# Mutating a nanobody against a helix-turn-helix protein

The target was a helix-turn-helix protein from Sphingobacteriaceae, possibly a single domain of a longer chain.

Target sequence: MDNKPHATDVDTYLIEKVKELRTKKGISQAKLALALDVSVGYIGHVESPKDRTKYSLSMLPKLAAALECEYADLLPPI

Starting nanobody (VHH) sequence: QVQLVESGGGLVQAGGSLRLSCAASGSDVSTGIMGWYRQAPGKQRELVAAIPDDGDTRYADSVKGRFTISRDNAKNTVYLQMNSLKPGDTAVYYCNLLIEEGGSLRYYWGQGTQVTVSS

Predicted starting complex, target first:
Amino acid sequence: MDNKPHATDVDTYLIEKVKELRTKKGISQAKLALALDVSVGYIGHVESPKDRTKYSLSMLPKLAAALECEYADLLPPI
Amino acid sequence: QVQLVESGGGLVQAGGSLRLSCAASGSDVSTGIMGWYRQAPGKQRELVAAIPDDGDTRYADSVKGRFTISRDNAKNTVYLQMNSLKPGDTAVYYCNLLIEEGGSLRYYWGQGTQVTVSS
Repeated sequence: MDNKPHATDVDTYLIEKVKELRTKKGISQAKLALALDVSVGYIGHVESPKDRTKYSLSMLPKLAAALECEYADLLPPI
Repeated sequence: QVQLVESGGGLVQAGGSLRLSCAASGSDVSTGIMGWYRQAPGKQRELVAAIPDDGDTRYADSVKGRFTISRDNAKNTVYLQMNSLKPGDTAVYYCNLLIEEGGSLRYYWGQGTQVTVSS
């Protein structure tokens, strides 16, 4: 049975993709927090699946820069 | 509901120029990130250029120095000036908008406009 959940929420996709890329590149929550000028606790809350904390639109350029990727790498494919 | 409408595509000889326009309606796009993506047959859609509200434009390496993105917030419109076109620029070009509405990110696409560059 092929079970493929759709990305139905841009915020959720962004959160999961950031965690995936930072982990793959060995970027700690603390290093990411420094790049975004936020607390490490903020990143921990964003990455917690039960927490409603999200990245803001204004953080997207900083996220792309910190992860050394393009905007498209963090956003749902069409 | 947000609508994005691209125009300005067409057939052009290599070395030529085209200017794409994308008009947005149904929301204030001034705080959003607008951009252009392209998709050639059998390939994944790729970012070409993006322009955030602060004007810190971003370009794919393959178009730097040839393409210029700009926006006119009074007209809710983003433009892509494409110079020195090459056959490899042939694709459907899509306008894109990322905005924050009611505390959530929303991602919108236009219908696409074909650009064909002949040798």

The site on the target combined helical residues, including V10, D11, L57, L60, P61, Y71 and A72, with the loop residues K54, S56, E70 and L75 through I78. Both chains are numbered sequentially, without an antibody numbering scheme. All complexes were modelled, and the binding outcomes were predicted from them rather than measured.

At the start, the binder's third complementarity-determining region (CDR3) lay against target V10, D11, K54, L57, L75 and P76. CDR1 and CDR2 met at target Y71, while framework residues reached target A72 and I78. Each trial mutated the best design so far, called the baseline, and was compared with it.

## Trial 1: G32M

G32M in CDR1 lowered computed binding. Glycine had only grazed target L57, and methionine did the same, so the contacts did not explain the loss. The starting design remained the baseline.

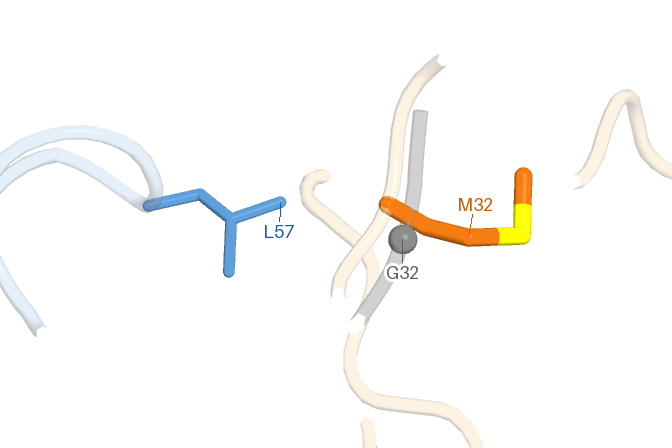
G32M is shown near target L57, with the old side chain in gray, the new one in orange and the target in blue. Throughout, dashed lines are the polar contacts of just the one model drawn; the text goes by what most predictions agree on, which may be fewer bonds.

## Trial 2: G103Y and L105Y

With G103Y and L105Y in CDR3, the nanobody was predicted to bind far worse. The backbone of binder G103 had hydrogen-bonded to target K54. Binder L105 had rested against target V10, D11 and L57, with a backbone hydrogen bond to D11. The variant could not be placed reliably, perhaps because the added rings crowded this patch, and it was discarded.

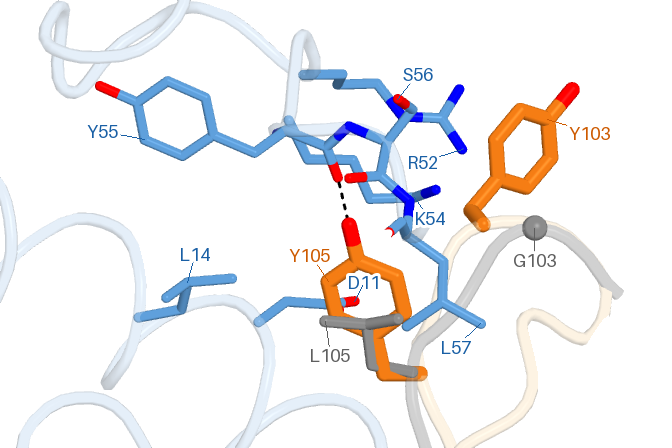
L105Y and G103Y are shown with target residues including D11, K54 and L57.

## Trial 3: T31Y, L98M and L105Y

Combining T31Y, L98M and L105Y sent computed binding sharply down. Binder T31 in CDR1 had been peripheral, but L98 in CDR3 had made hydrophobic contact with target L57 and L75. No dependable binding arrangement emerged. Replacing both interface leucines was a plausible cause, and the baseline stood.

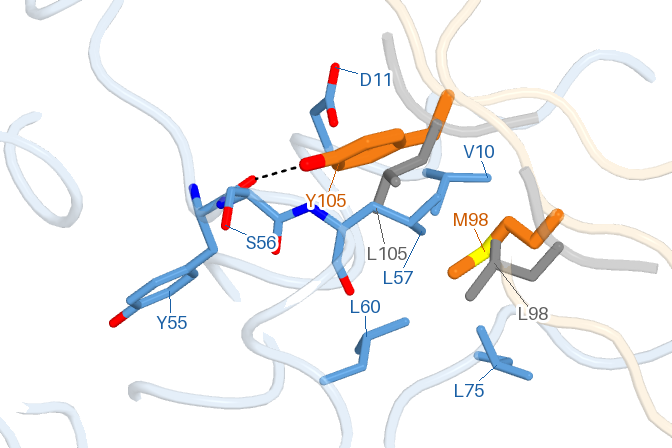
L105Y and L98M appear among target residues including V10, D11, L57 and L75.

## Trial 4: S104Y

S104Y left computed binding about the same. The CDR3 serine had hydrogen-bonded to target K54, whereas tyrosine lay against that lysine. One interaction may have compensated for the other, and the mutation was not kept.

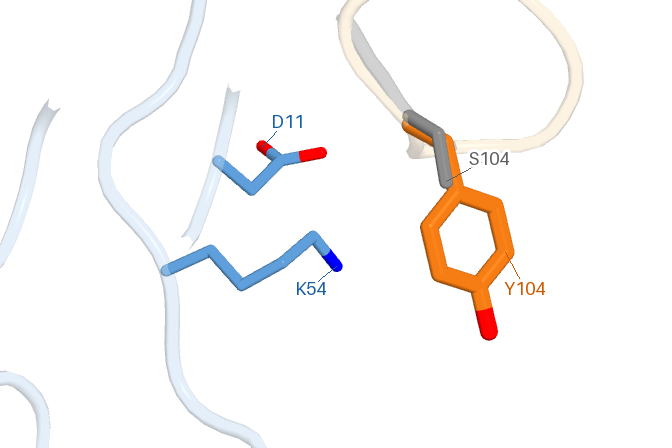
S104Y is shown beside target D11 and K54.

## Trial 5: T31K, M34S and L105W

The variant carrying T31K, M34S and L105W was predicted to bind much worse and was dropped. Its position on the target was uncertain. Tryptophan may have been too large for the leucine's place by target V10 and L57. Binder M34 had no lasting target contact, but this position usually faces the nanobody core, so serine could also have unsettled CDR1.

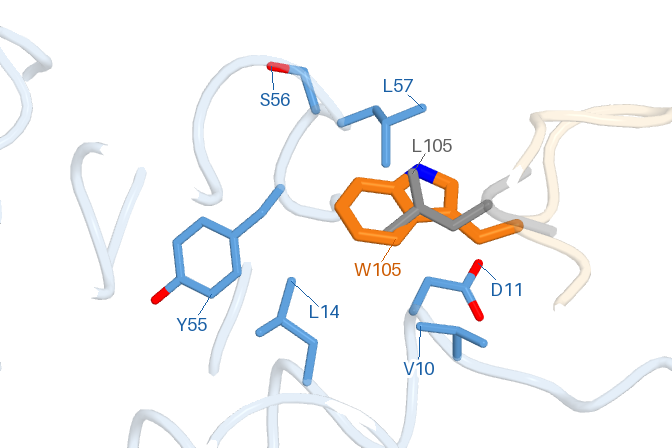
L105W is drawn with target residues including V10, D11 and L57.

## Trial 6: L98D, I99V and S104G

Computed binding fell steeply with the CDR3 mutations L98D, I99V and S104G, and none was retained. The modelled complex was unreliable. Aspartate would bring a charge to the hydrophobic surface of target L57 and L75, a likely penalty. However, glycine also removed the hydroxyl available to target K54, and valine shortened a side chain that had skimmed target L57.

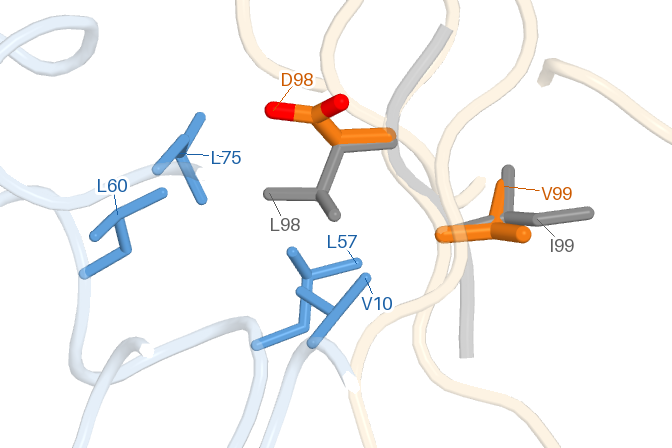
L98D and I99V are overlaid on the earlier design's pose beside target V10, L57, L60 and L75.

## Trial 7: D53S and I99K

D53S and I99K together raised computed binding. Position 53 in CDR2 had no persistent target contact before or after, and position 99 lost its faint contact with target L57. Elsewhere, binder Y107 gained a hydrogen bond to the backbone of target P76 and contact with I78. The benefit may therefore have been indirect, and neither mutation could be credited alone. Both entered the baseline.

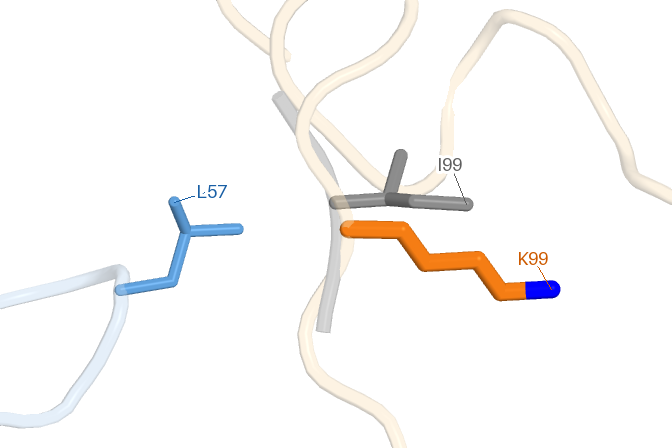
I99K is shown with target L57.

## Trial 8: L98F and E100T

L98F with E100T caused a large drop in computed binding. Phenylalanine kept the contact with target L75 but met L60 instead of L57. Binder E100 had lain against target S56 and L57 and hydrogen-bonded to the L57 backbone, whereas the shorter threonine scarcely reached L57. The nanobody shifted, separating its I33 from target Y71 and its Y107 from target I78. Either the added bulk or the lost bond could have been responsible, and the pair was rejected.

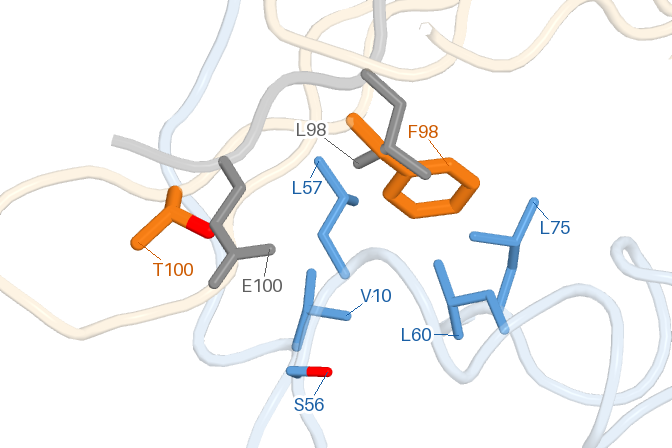
L98F and E100T appear with target V10, S56, L57, L60 and L75.

## Trial 9: L105F and Y107E

After L105F and Y107E, the design was predicted to bind far worse, leaving the baseline unchanged. As with the earlier aromatic residues at binder position 105, no convincing complex formed. Glutamate also put a charge where tyrosine had met the nonpolar target residues V10, P76 and I78, which may have added to the loss.

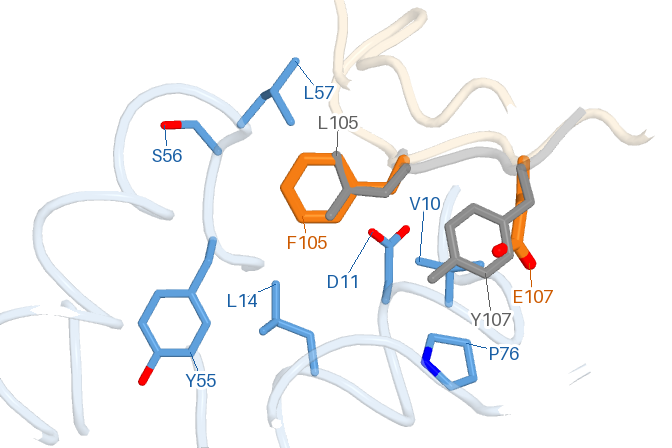
L105F and Y107E are shown with target residues including V10, D11, L57 and P76.

## Trial 10: P52W, G103R and L105F

P52W, G103R and L105F greatly reduced computed binding and were set aside. Binder P52 in CDR2 had sat against target Y71, while G103 had only brushed target D11 and K54. The new contacts could not be established with confidence. All three residues grew, so crowding was plausible at more than one place.

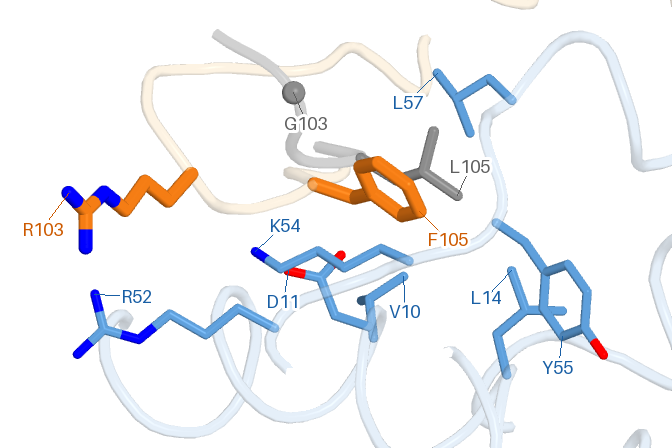
L105F and G103R are drawn near target residues including V10, D11, K54 and L57.

## Trial 11: L98G

L98G alone was predicted to make binding far worse. Glycine removed the side chain that had bridged target L57 and L75, and the nanobody no longer had a well-defined placement. This isolated change suggested that the leucine was a hydrophobic anchor, and it stayed in the baseline.

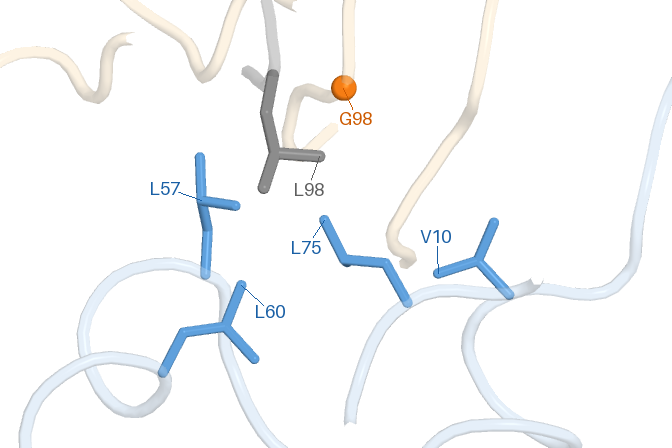
L98G is shown among target V10, L57, L60 and L75.

## Trial 12: G32T, G103R and Y107G

Computed binding went down with G32T, G103R and Y107G. The threonine and arginine made only marginal contacts. Glycine gave up the tyrosine's packing against target V10, P76 and I78, along with its hydrogen bond. The nanobody moved, bringing its Y37 onto target A72 and L75 but drawing its L98 away from target L57. The missing side chain at 107 may have allowed this shift, and the variant was not kept.

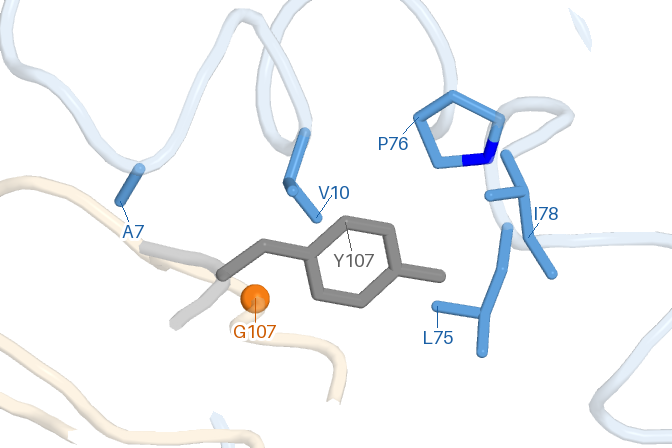
Y107G appears with target A7, V10, L75, P76 and I78.

## Trial 13: T31I and I33P

The CDR1 variant with T31I and I33P was predicted to bind worse and was discarded. Binder I31 made no sustained contact, while P33 preserved the contacts with target L57 and Y71. Binder R58 left target Y71 and formed a salt bridge with target D73, and binder L47 lost target A72. Proline's constrained backbone might have prompted these more distant changes.

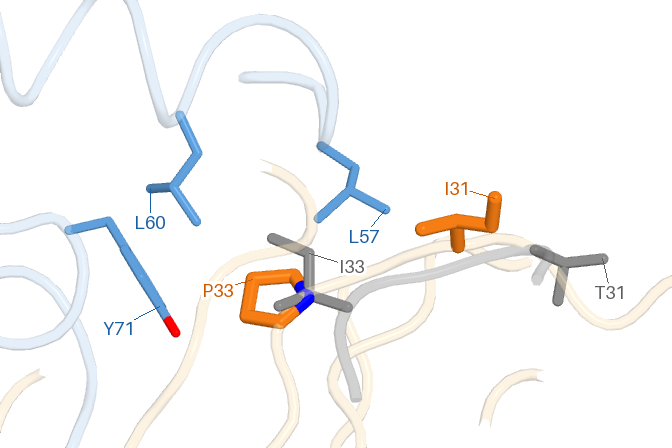
I33P and T31I are shown with target L57, L60 and Y71.

## Trial 14: T31I, S53D and K99I

T31I, S53D and K99I lowered computed binding, so the baseline held. The last two mutations reversed trial 7, and binder Y107 lost the contacts it had gained there with target P76 and I78. The mutated residues themselves had little or no target contact, which supported an indirect role for binder S53, K99 or both.

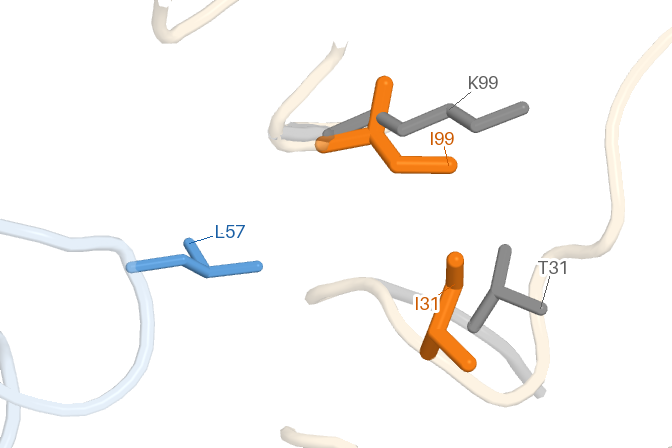
T31I and K99I are drawn with target L57.

## Trial 15: T31K, G32K and P52T

With T31K, G32K and P52T, computed binding dropped sharply. Both lysines merely skirted target L57, as their predecessors had, and threonine maintained the contact with target Y71. Binder S104 lost its hydrogen bond to target K54, but that hardly explained so large a fall. None of the mutations was carried forward.

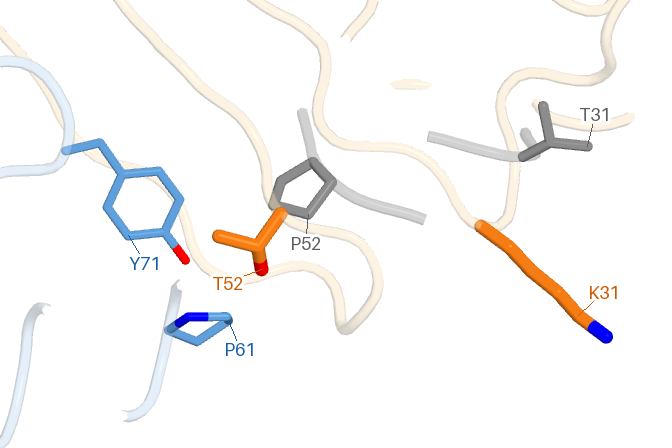
P52T and T31K appear with target P61 and Y71.

## Trial 16: I33M and Y107I

I33M and Y107I made little difference to computed binding and were not adopted. Methionine kept target Y71 and exchanged L57 for L60 and P61. Isoleucine at 107 kept target V10 and reached L75, but lost I78 and the hydrogen bond to P76. Binder R58 gained a bond to the backbone of target C69. The gains and losses may have balanced.

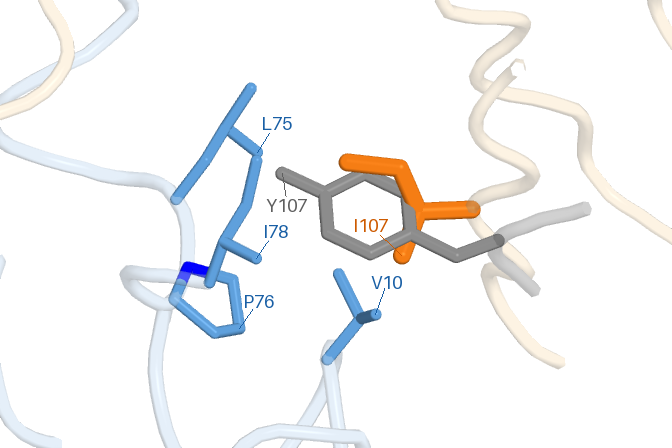
Y107I is shown beside target V10, L75, P76 and I78.

## Trial 17: Y107Q

The Y107Q variant was predicted to bind better and became the baseline. Glutamine preserved the hydrogen bond to the backbone of target P76 while giving up the ring's packing against V10, P76 and I78. The aromatic surface was thus dispensable. A neutral, flexible amide may have been better suited to the exposed backbone of this loop.

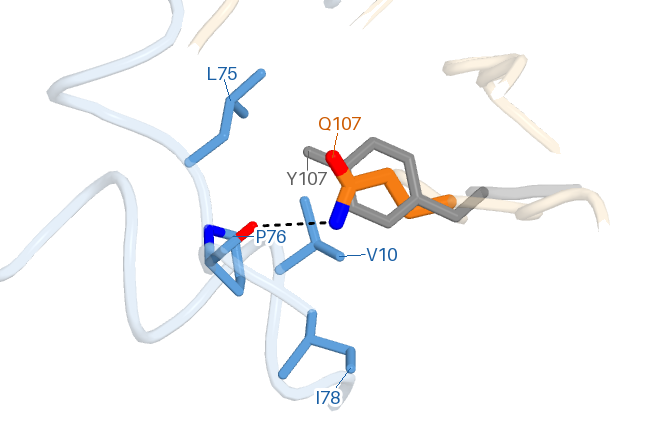
Y107Q is shown beside target V10, L75, P76 and I78.

## Trial 18: T31D, R58N and L105S

Computed binding went up with T31D, R58N and L105S, and all three joined the baseline. In CDR2, R58 had simply leaned on target Y71. Asparagine contacted both target E70 and Y71, hydrogen-bonding to E70 and to the Y71 backbone. Serine at 105 kept the contacts with target V10 and L57 and the backbone bond to D11, and added a side-chain hydrogen bond to D11. Binder D31 had no stable contact.

Elsewhere, binder Y37 and P52 gained target P77 and P61, respectively, while binder L98 lost target L57. The new hydrogen bonds to acidic residues offered a plausible explanation for the gain, although no mutation was tested alone.

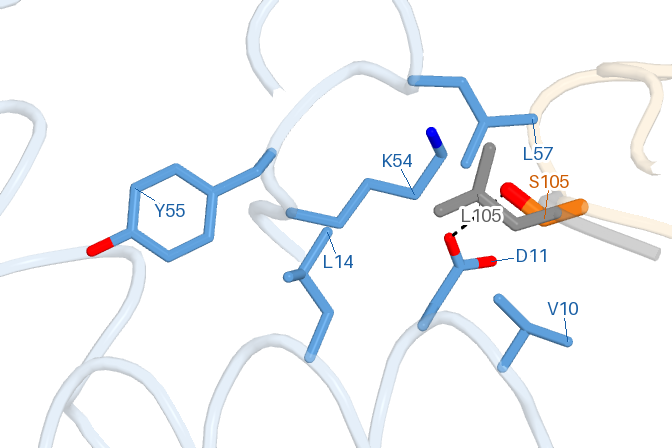
L105S is drawn with target residues including V10, D11 and L57.

## Trial 19: I33M and S105A

I33M with S105A reduced computed binding, and the baseline was retained. Alanine preserved the packing and the backbone bond at 105 but had no hydroxyl for target D11. Methionine kept target L60 and traded L57 for Y71. In addition, binder L98 lost target L75, and binder E100 came close to the similarly charged target D11. The result was consistent with a useful serine hydroxyl, though methionine may have contributed.

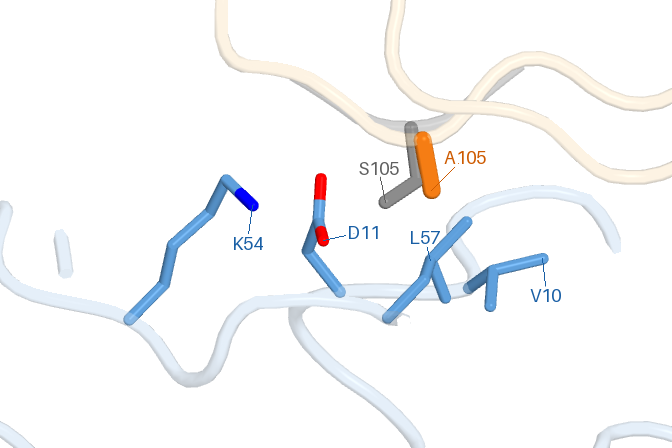
S105A appears with target V10, D11, K54 and L57.

## The final design

The best design came from trial 18 and was predicted to bind far better than the start. It carried T31D, D53S, R58N, I99K, L105S and Y107Q, and its interface was modelled with confidence.

Final sequence: QVQLVESGGGLVQAGGSLRLSCAASGSDVSDGIMGWYRQAPGKQRELVAAIPSDGDTNYADSVKGRFTISRDNAKNTVYLQMNSLKPGDTAVYYCNLLKEEGGSSRQYWGQGTQVTVSS

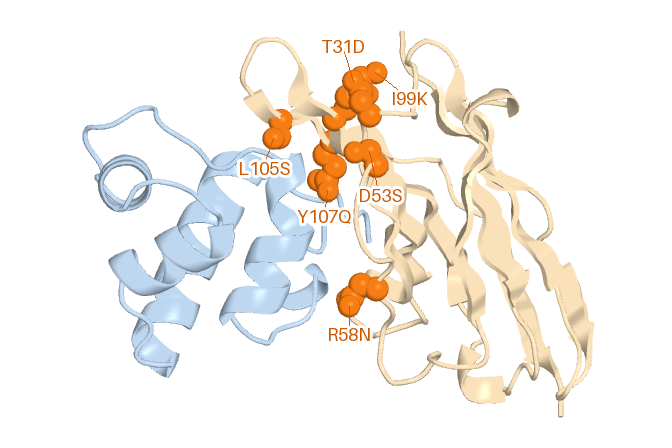
The final complex is shown with the target in pale blue, the binder in pale orange and the side chains that differ from the start as orange spheres.

## What this target wants from a binder

The predictions favored a hydrophobic center of moderately sized side chains. In the final model, binder L98 met target V10 and L75, and binder I33 met target L57 and L60. Binder L47, A50 and P52 gathered around target Y71, while framework Y37, R45 and W109 covered the target's P77 and I78 segment.

Around that center, the predictions favored polar side chains able to form hydrogen bonds. These were asparagine at 58 for target E70 and Y71, a small serine at 105 for target D11, and glutamine at 107 for the target backbone at P76 or, in the final model, I78. Glutamate at 100 reached the backbone of target L57 and formed a salt bridge with target K54. Binder S53 and K99 were favored as a pair despite lacking direct contacts.

The predictions argued against replacing binder L98 or enlarging G32, each of which was unfavorable even as a single mutation. Evidence from combined mutations also argued against shortening E100, putting glycine or glutamate at 107 and, most consistently, placing an aromatic ring at 105.